Researcher: Here is a 76-residue minibinder and its target, a SAV_6107 family HEPN domain-containing protein from Aestuariimicrobium.

Target: MSHELLSSTSARAVRVADHHRIDLARAQTLVVTADLTPDPATRYLAAHHALRELAALALRARTGRPPRGSSNAGLWRVVAHHAPELAEWAGYLSAIQPRHDAAARGELPIGDREADDLVRDAQTFLEAVGRLRLDPGGRR

Starting binder: MEILAIIFGILFKIYKALQDKIDELEEDGDGDEEEIEKYLKQLQELFPILEEFFEIYEEAREERRRRRGRRRRRRR

Folding the sequences together gives this model.
């Protein structure tokens, strides 16, 4: 079989596309779960978790590998590097990181409006990440 | 609403578990391509179920928006 190498390459390309679709579906369930969370502080934290998962899948879309452990602050910097079209998102989410960290420690009250705003951000970011091109050299 | 949140939590855990398994098989290098393909197909077979629950979620979300809009303020 002289085409076994080409077949293996095609299978890898299909798996990358399947991983991206699966990652999007998984992140989407997190966004919905956040929206359905009744306590606003918990809703905010859940929405932030969905945003982190979306960042991780954006990295997988550009690097081809599952992301492994990074600090929250470092994550946004890495996202901006590998997915420059998300740089404004990365800047925004980096800027809110200290507020999230304080809320996660129970040191900061979070109201319904702020929690719902972050859920809306997660929904919008999901759409932006869903439009990413899988090839690292491609723009738009 | 509470039941729907539980269902989406379960769906997240299922997707993550299957994805982690695929990642482990791909890391081994000798990865069983047939087993990887089997897990990928299982994830893809879950998509229609996920879509049905998203439709239920969207209907419930739209109903909440209508009730809020109608009962918040009355105009004379």
């Amino acid at each position: 079989m002289s085409h076994e190498l080409l077949s293996s390459t095609s299978a890898r390309a299909v798996r990358v596309a399947d991983h991206h679709r699966i990652d999007l579906a998984r992140a989407q369930t997190l966004v919905v779960t956040a929206d359905l969370t009744p306590d606003p502080a918990t809703r905010y934290l859940a929405a932030h978790h969905a945003l982190r998962e979306l960042a991780a899948l954006a990295l997988r879309a550009r690097t081809g590998r599952p992301p492994r452990g990074s600090s929250n602050a470092g994550l946004w910097r890495v996202v901006a590097h590998h997915a420059p079209e998300l740089a404004e998102w990365a800047g925004y989410l980096s800027a809110i990181q200290p507020r999230h960290d304080a809320a996660a420690r129970g040191e900061l009250p979070i109201g319904d409006r702020e929690a719902d705003d972050l859920v809306r951000d997660a929904q919008t970011f999901l759409e932006a990440v869903g439009r990413l091109r899988l090839d690292p050299g491609g723009r738009r | 609403m509470e039941i729907l949140a539980i269902i989406f939590g379960i769906l997240f855990k299922i997707y993550k578990a299957l994805q982690d398994k695929i990642d482990e098989l791909e890391e081994d290098g000798d990865g069983d391509e047939e087993e990887i393909e089997k897990y990928l197909k299982q994830l893809q077979e879950l998509f229609p179920i996920l879509e049905e629950f998203f439709e239920i979620y969207e209907e419930a979300r739209e109903e909440r928006r209508r009730r809020r809009g109608r009962r918040r303020r009355r105009r004379r």

How does the starting design sit?

Modeller: It lays two helices against a mostly helical site. In binder helix 1, F8, F12 and Y15 cover the target's stretch from A25 to V32, while binder D23 and E26 pair with target R60 and R15. Helix 2 contributes L40, L43, F47, L50, F54 and Y57, running from target R15 to L36. All structures and binding outcomes here are computed estimates, and none has been measured.

Researcher: What happens with the binder mutations F8I and Y15Q together?

Modeller: Predicted binding is much weaker. F8 lay against target T29 and V32, and Y15 against target A25 and R26, but the variant cannot be placed with confidence. Losing two rings from helix 1 probably removes too much packing, though their shares can't be separated.

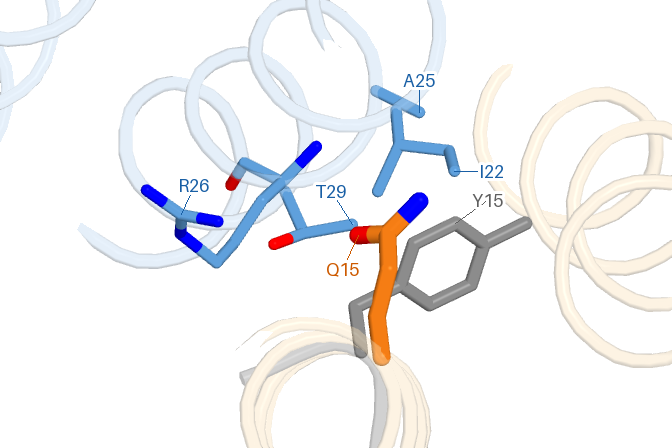
Y15Q overlaid on the earlier pose, with the old side chain gray, the new one orange, and target I22, A25, R26 and T29 blue. Throughout, dashed lines are the polar contacts of just the one model drawn; only those that persist from model to model count as bonds in the text.

Researcher: What about F47E, in helix 2?

Modeller: Predicted affinity is far higher, and this becomes the working design. Phenylalanine rested on target R21 and I22. Glutamate still lies along R21 and adds a salt bridge to it, so matching that charge appears to be worth more than the ring. Binder L4 also loses its contact with target L36.

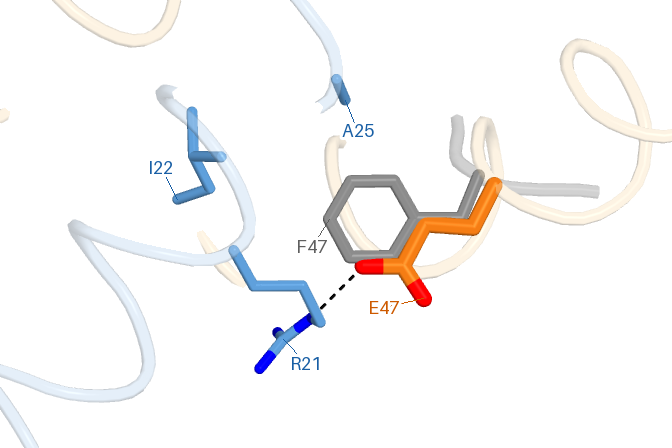
F47E beside target R21, I22 and A25.

Researcher: And F12Y, in helix 1?

Modeller: Predicted binding is about the same, so F12 stays. Either ring sits against target R26 and L30, and the added hydroxyl finds no hydrogen-bond partner on the target.

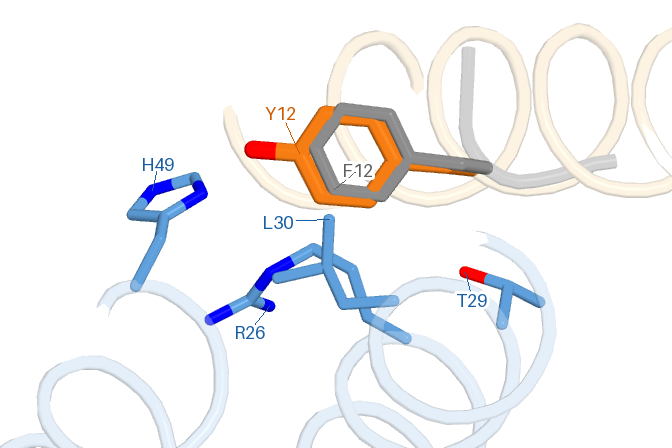
F12Y with target R26, T29, L30 and H49.

Researcher: How does L40F fare?

Modeller: It gives higher predicted affinity and joins the working design. In this pose the helix 2 leucine only grazed target D18 and I22, whereas phenylalanine packs against R15, D18, H19 and I22. The larger ring seems to fill space that leucine left open.

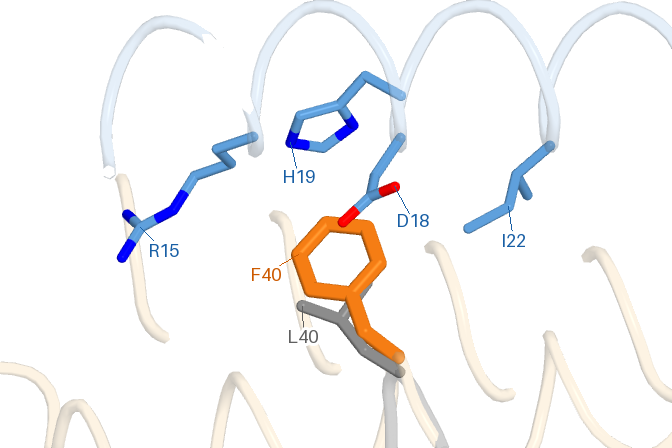
L40F among target R15, D18, H19 and I22.

Researcher: What do I22T and L43K do together?

Modeller: They make predicted binding much weaker, and neither is kept. Binder I22 in helix 1 only brushed target H19, while L43 in helix 2 covered the target's own I22. No reliable pose emerges. A charged lysine plausibly suits that nonpolar spot poorly, but the threonine may contribute too.

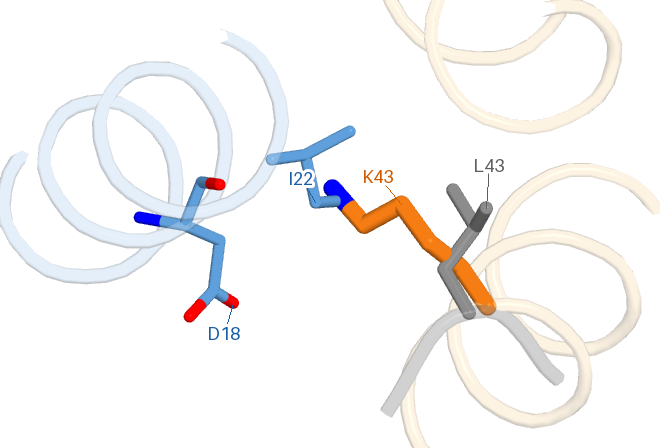
L43K overlaid on the earlier pose, near target D18 and I22.

Researcher: What about F8D alone?

Modeller: Predicted affinity is far lower, so F8 remains. Aspartate holds no steady contact where the ring covered target T29 and V32. The binder shifts, gaining salt bridges to target R15 and R68 but losing packing on target A25, L30 and L36. A short, charged side chain seems a poor substitute on this largely nonpolar patch.

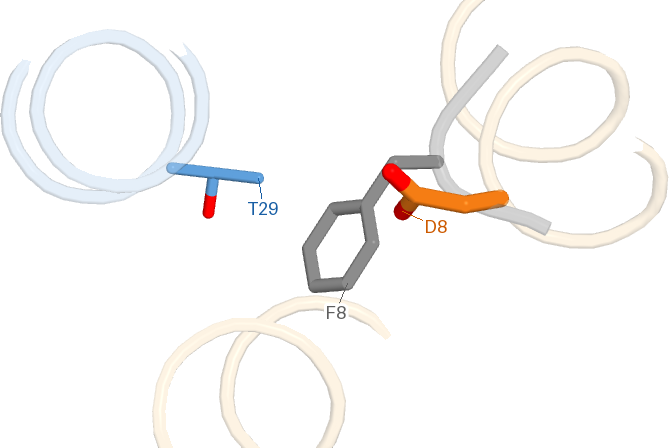
F8D near target T29, with the old binder overlaid on the new pose.

Researcher: And E51Q, in helix 2?

Modeller: There is no real change in predicted binding, and E51 stays. The glutamate had no lasting target contact. Glutamine hydrogen-bonds to target Q28, but perhaps that bond merely replaces one to water.

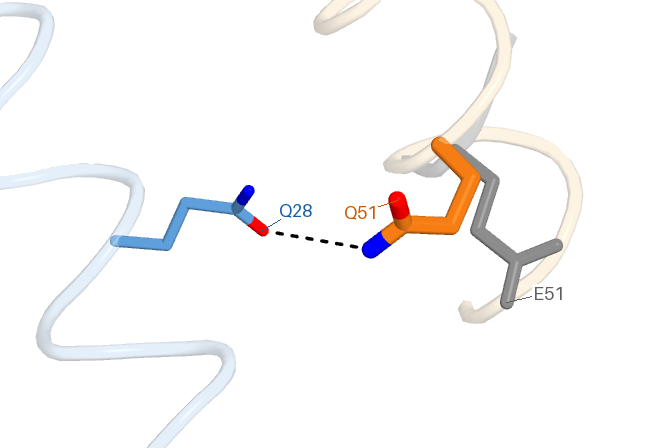
E51Q beside target Q28.

Researcher: What does L4F do?

Modeller: Predicted affinity is lower, so the working design keeps L4. Near the start of helix 1, both side chains only skim target L36, and the extra bulk adds no packing. A salt bridge appears between binder E27 and target R68, but the contacts don't explain the decline.

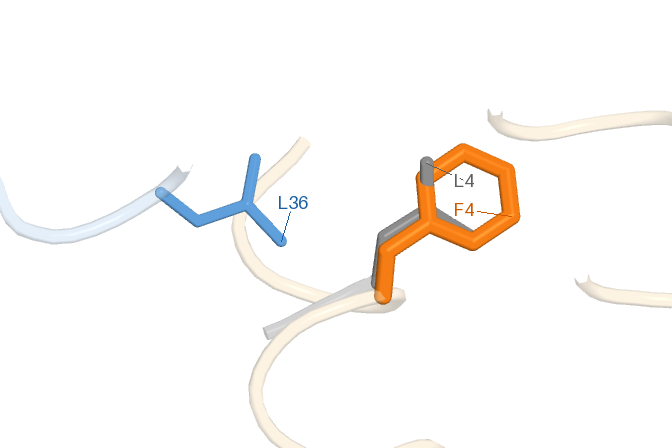
L4F next to target L36.

Researcher: How about F54V with R72P, both in helix 2?

Modeller: The pair gives much weaker predicted binding and is dropped. F54 lay on target Q28 and V32, but the variant docks differently, putting V54 against target R21, I22 and A25. Position 72 has no steady target contact either way. The lost ring could matter, as could proline disrupting the helix, and this variant can't distinguish them.

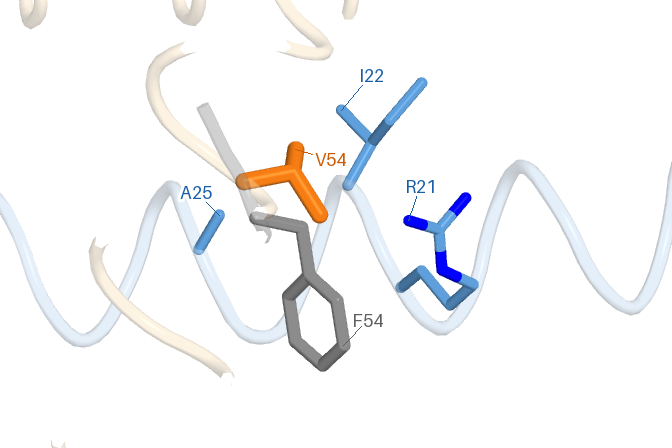
F54V with target R21, I22 and A25, the old binder overlaid on the new pose.

Researcher: And K16Q with Y57W?

Modeller: Predicted affinity is much lower, and both are set aside. In helix 1, position 16 loses its slight touch on target R26. In helix 2, tryptophan retains tyrosine's packing on target V32 and D35 and the hydrogen bond to D35, but loses target L36. Contacts elsewhere rearrange, with binder A5 leaving L36 and binder R65 nearing the like-charged target R120. The bulkier ring may unsettle the fit, though neither mutation is isolated.

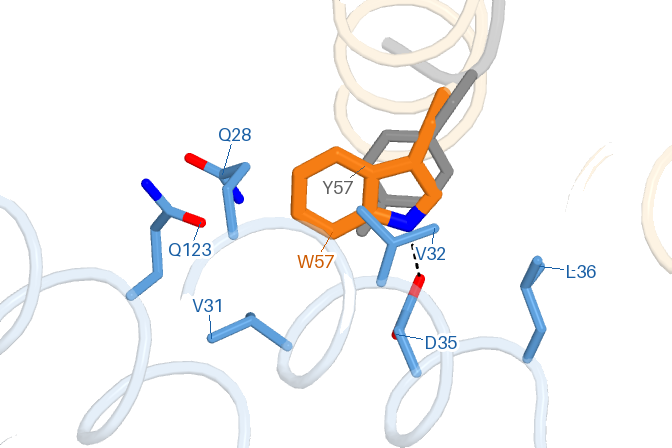
Y57W with nearby target residues, including V32, D35 and L36.

Researcher: What about F12Y combined with L43F?

Modeller: Predicted binding holds about level, and the working design is unchanged. Y12 keeps the contacts with target R26 and L30. F43 extends from target I22 to R21 and A25, and helix 1 picks up further packing. A larger nonpolar residue seems to fit at 43, but more contact brings no evident benefit here.

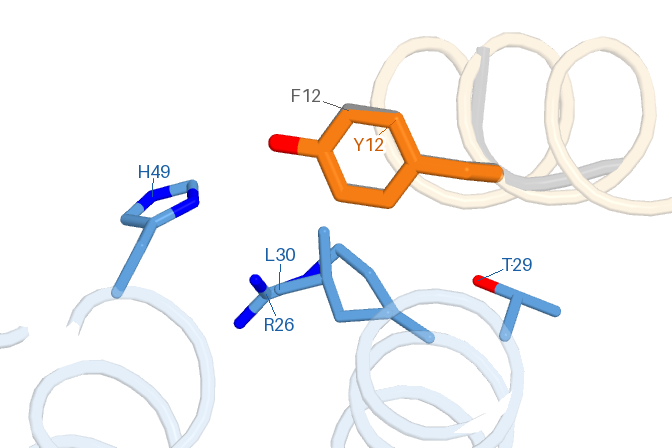
F12Y near target R26, T29, L30 and H49.

Researcher: And R65T?

Modeller: It leaves predicted affinity essentially unchanged and isn't adopted. Neither side chain, late in helix 2, engages the target steadily, which fits the lack of effect.

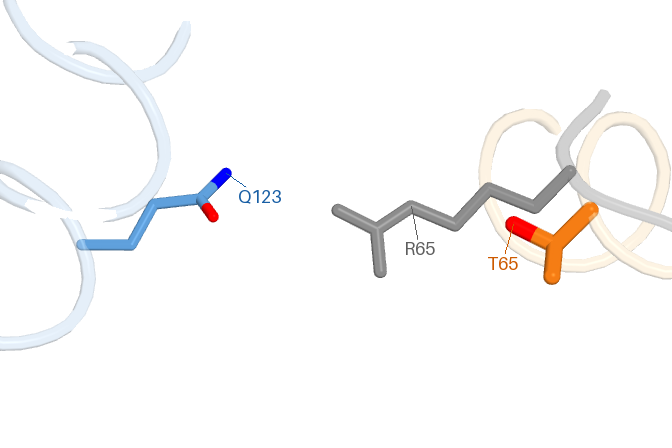
R65T with target Q123.

Researcher: What happens with A5R and F54V?

Modeller: Predicted binding is stronger, and both enter the working design. In helix 1, alanine touched only target L36, while the longer arginine packs along L36 and reaches the loop residue T37. V54 just grazes target Q28, giving up the ring's packing on Q28 and V32. The added reach may be what helps, but neither mutation can take the credit alone. Valine at 54 is evidently tolerable here, which casts more suspicion on R72P in the earlier pair.

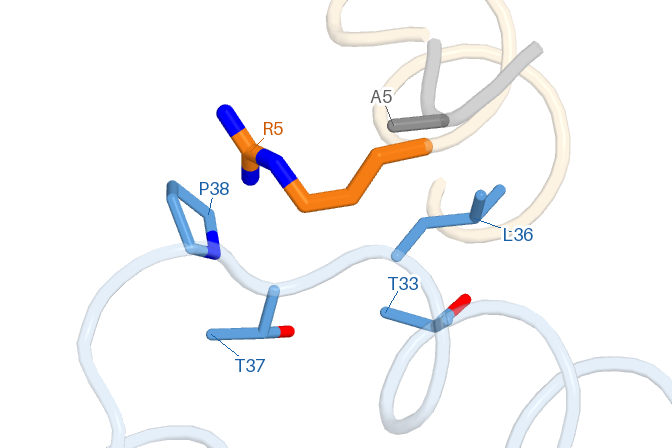
A5R beside target T33, L36, T37 and P38.

Researcher: How does F40E fare?

Modeller: Predicted affinity is far lower, so F40 stays. The ring spanned target R15, D18, H19 and I22, and with glutamate there is no dependable pose. Although R15 offers a positive charge, glutamate loses the broad packing surface and may be repelled by target D18. What suited position 47 doesn't transfer here.

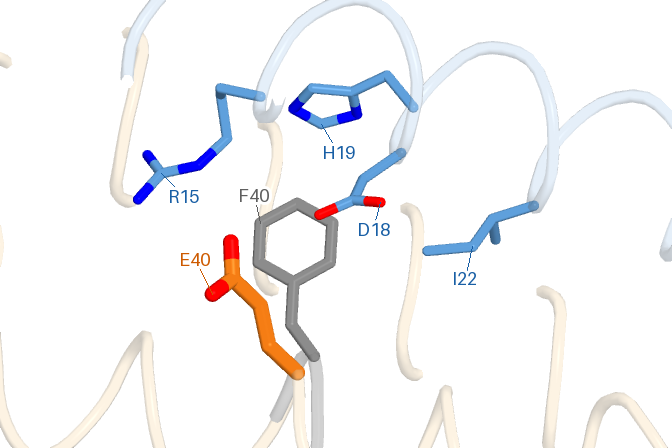
F40E overlaid on the earlier pose, among target R15, D18, H19 and I22.

Researcher: What about F8I with F12R?

Modeller: This variant has much weaker predicted binding and is not kept. F8 covered target T29 and V32, and F12 covered target R26 and L30. Without them, the binder's placement is uncertain. Isoleucine offers less surface and arginine would bring a like charge toward R26, so either could be responsible.

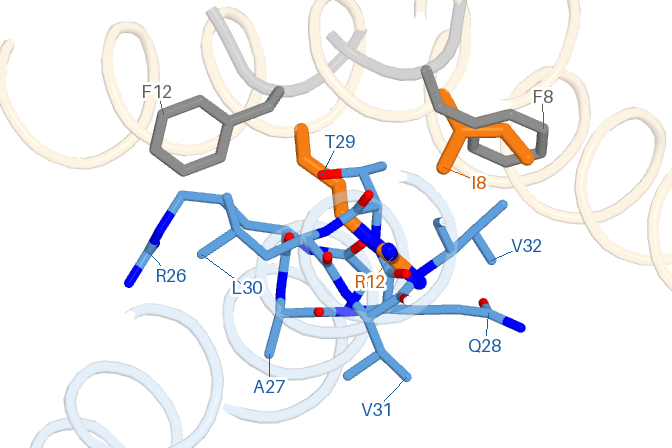
F8I and F12R overlaid on the earlier pose, along target A25 to V32.

Researcher: And binder D23E, in helix 1?

Modeller: Predicted affinity falls sharply, and aspartate is retained. It formed a salt bridge with target R60, while the glutamate variant has no convincing pose. The charge is the same, so the extra methylene may spoil the geometry, though without a pose that is a guess.

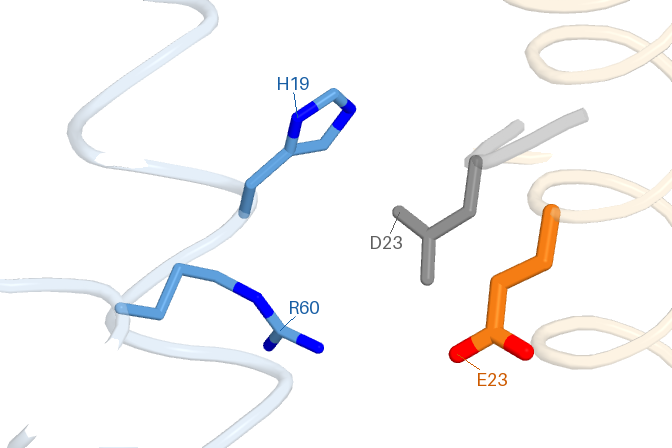
D23E overlaid on the earlier pose, near target H19 and R60.

Researcher: What does F12Y do on the present working design?

Modeller: Here predicted binding is much weaker, so F12 is kept. The binder docks differently: the ring leaves target L30 and lies on target I22, D23 and R26, hydrogen-bonding to that aspartate. This mutation was tolerated before A5R and F54V came in, so the background seems to matter. Perhaps the hydroxyl can now draw the binder into another position.

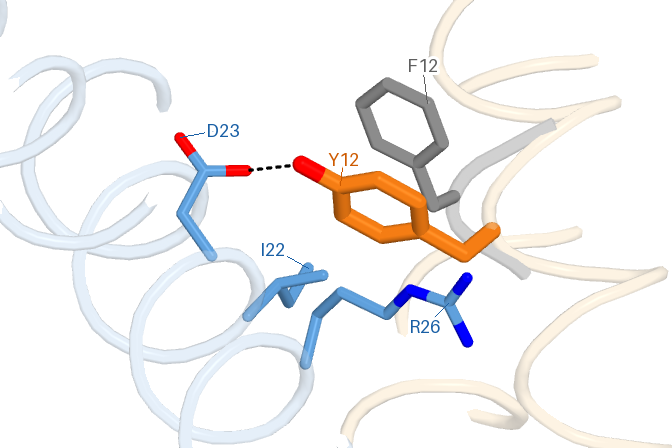
F12Y with target I22, D23 and R26, the old binder overlaid on the new pose.

Researcher: And F12Y together with L43V?

Modeller: Predicted affinity is far lower than the working design's, and neither is adopted. The pose again changes, with Y12 against target I22, D23 and R26 and hydrogen-bonded to D23. V43 lacks leucine's contact with target I22. Since F12Y alone produces a large drop, valine's own effect is unclear.

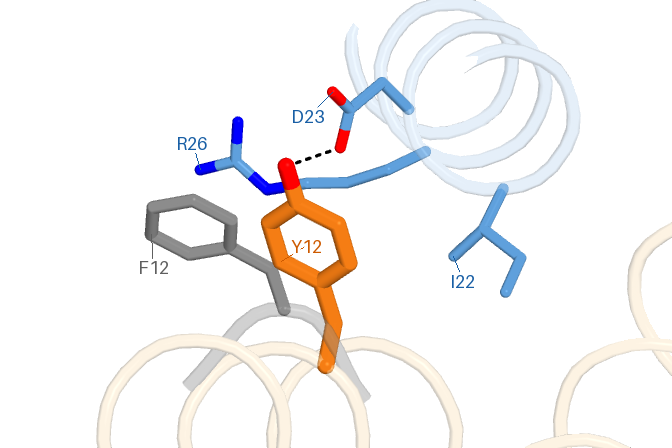
F12Y in the double variant, with target I22, D23 and R26 and the old binder overlaid on the new pose.

Researcher: Which design comes out best overall?

Modeller: The one carrying A5R, L40F, F47E and F54V. It has a confidently modelled interface and far stronger predicted binding than the start.

Final binder: MEILRIIFGILFKIYKALQDKIDELEEDGDGDEEEIEKYFKQLQELEPILEEFVEIYEEAREERRRRRGRRRRRRR

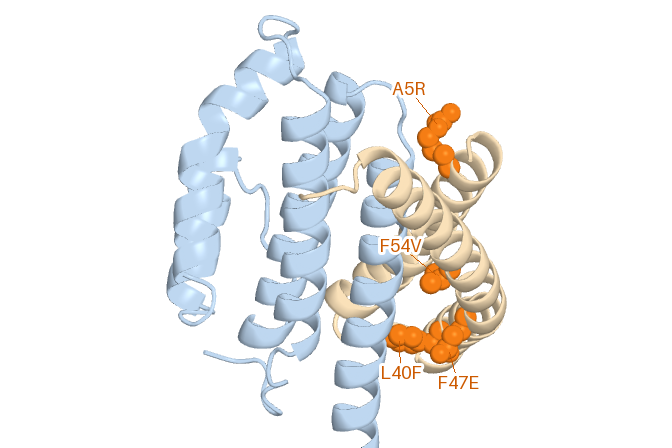
The whole final complex, with the target pale blue, the binder pale orange and side chains that differ from the start as orange spheres.

Researcher: So what does this target want from a binder?

Modeller: The predictions favor broad nonpolar packing with well-placed acidic partners for its arginines. Binder F8 covers target T29 and V32, F12 covers R26 and L30, and F40 fills the space by R15, D18, H19 and I22. Binder 43 appears to suit leucine or phenylalanine over target I22. Glutamate at 47 pairs with target R21, and aspartate at 23 with target R60. Binder E26 and E33 bridge to target R15, though neither is varied. Y15 and Y57 remain in the best design, and R5 with V54 is favored as a pair.

The predictions argue against acids at binder positions 8 and 40, a longer acid at 23, phenylalanine at 4, and tyrosine at 12 once R5 and V54 are present. Proline in helix 2 and lysine at 43 are suspect, though seen only in pairs. An added contact does not reliably raise predicted affinity, and a mutation tolerated in one design can be costly in the next.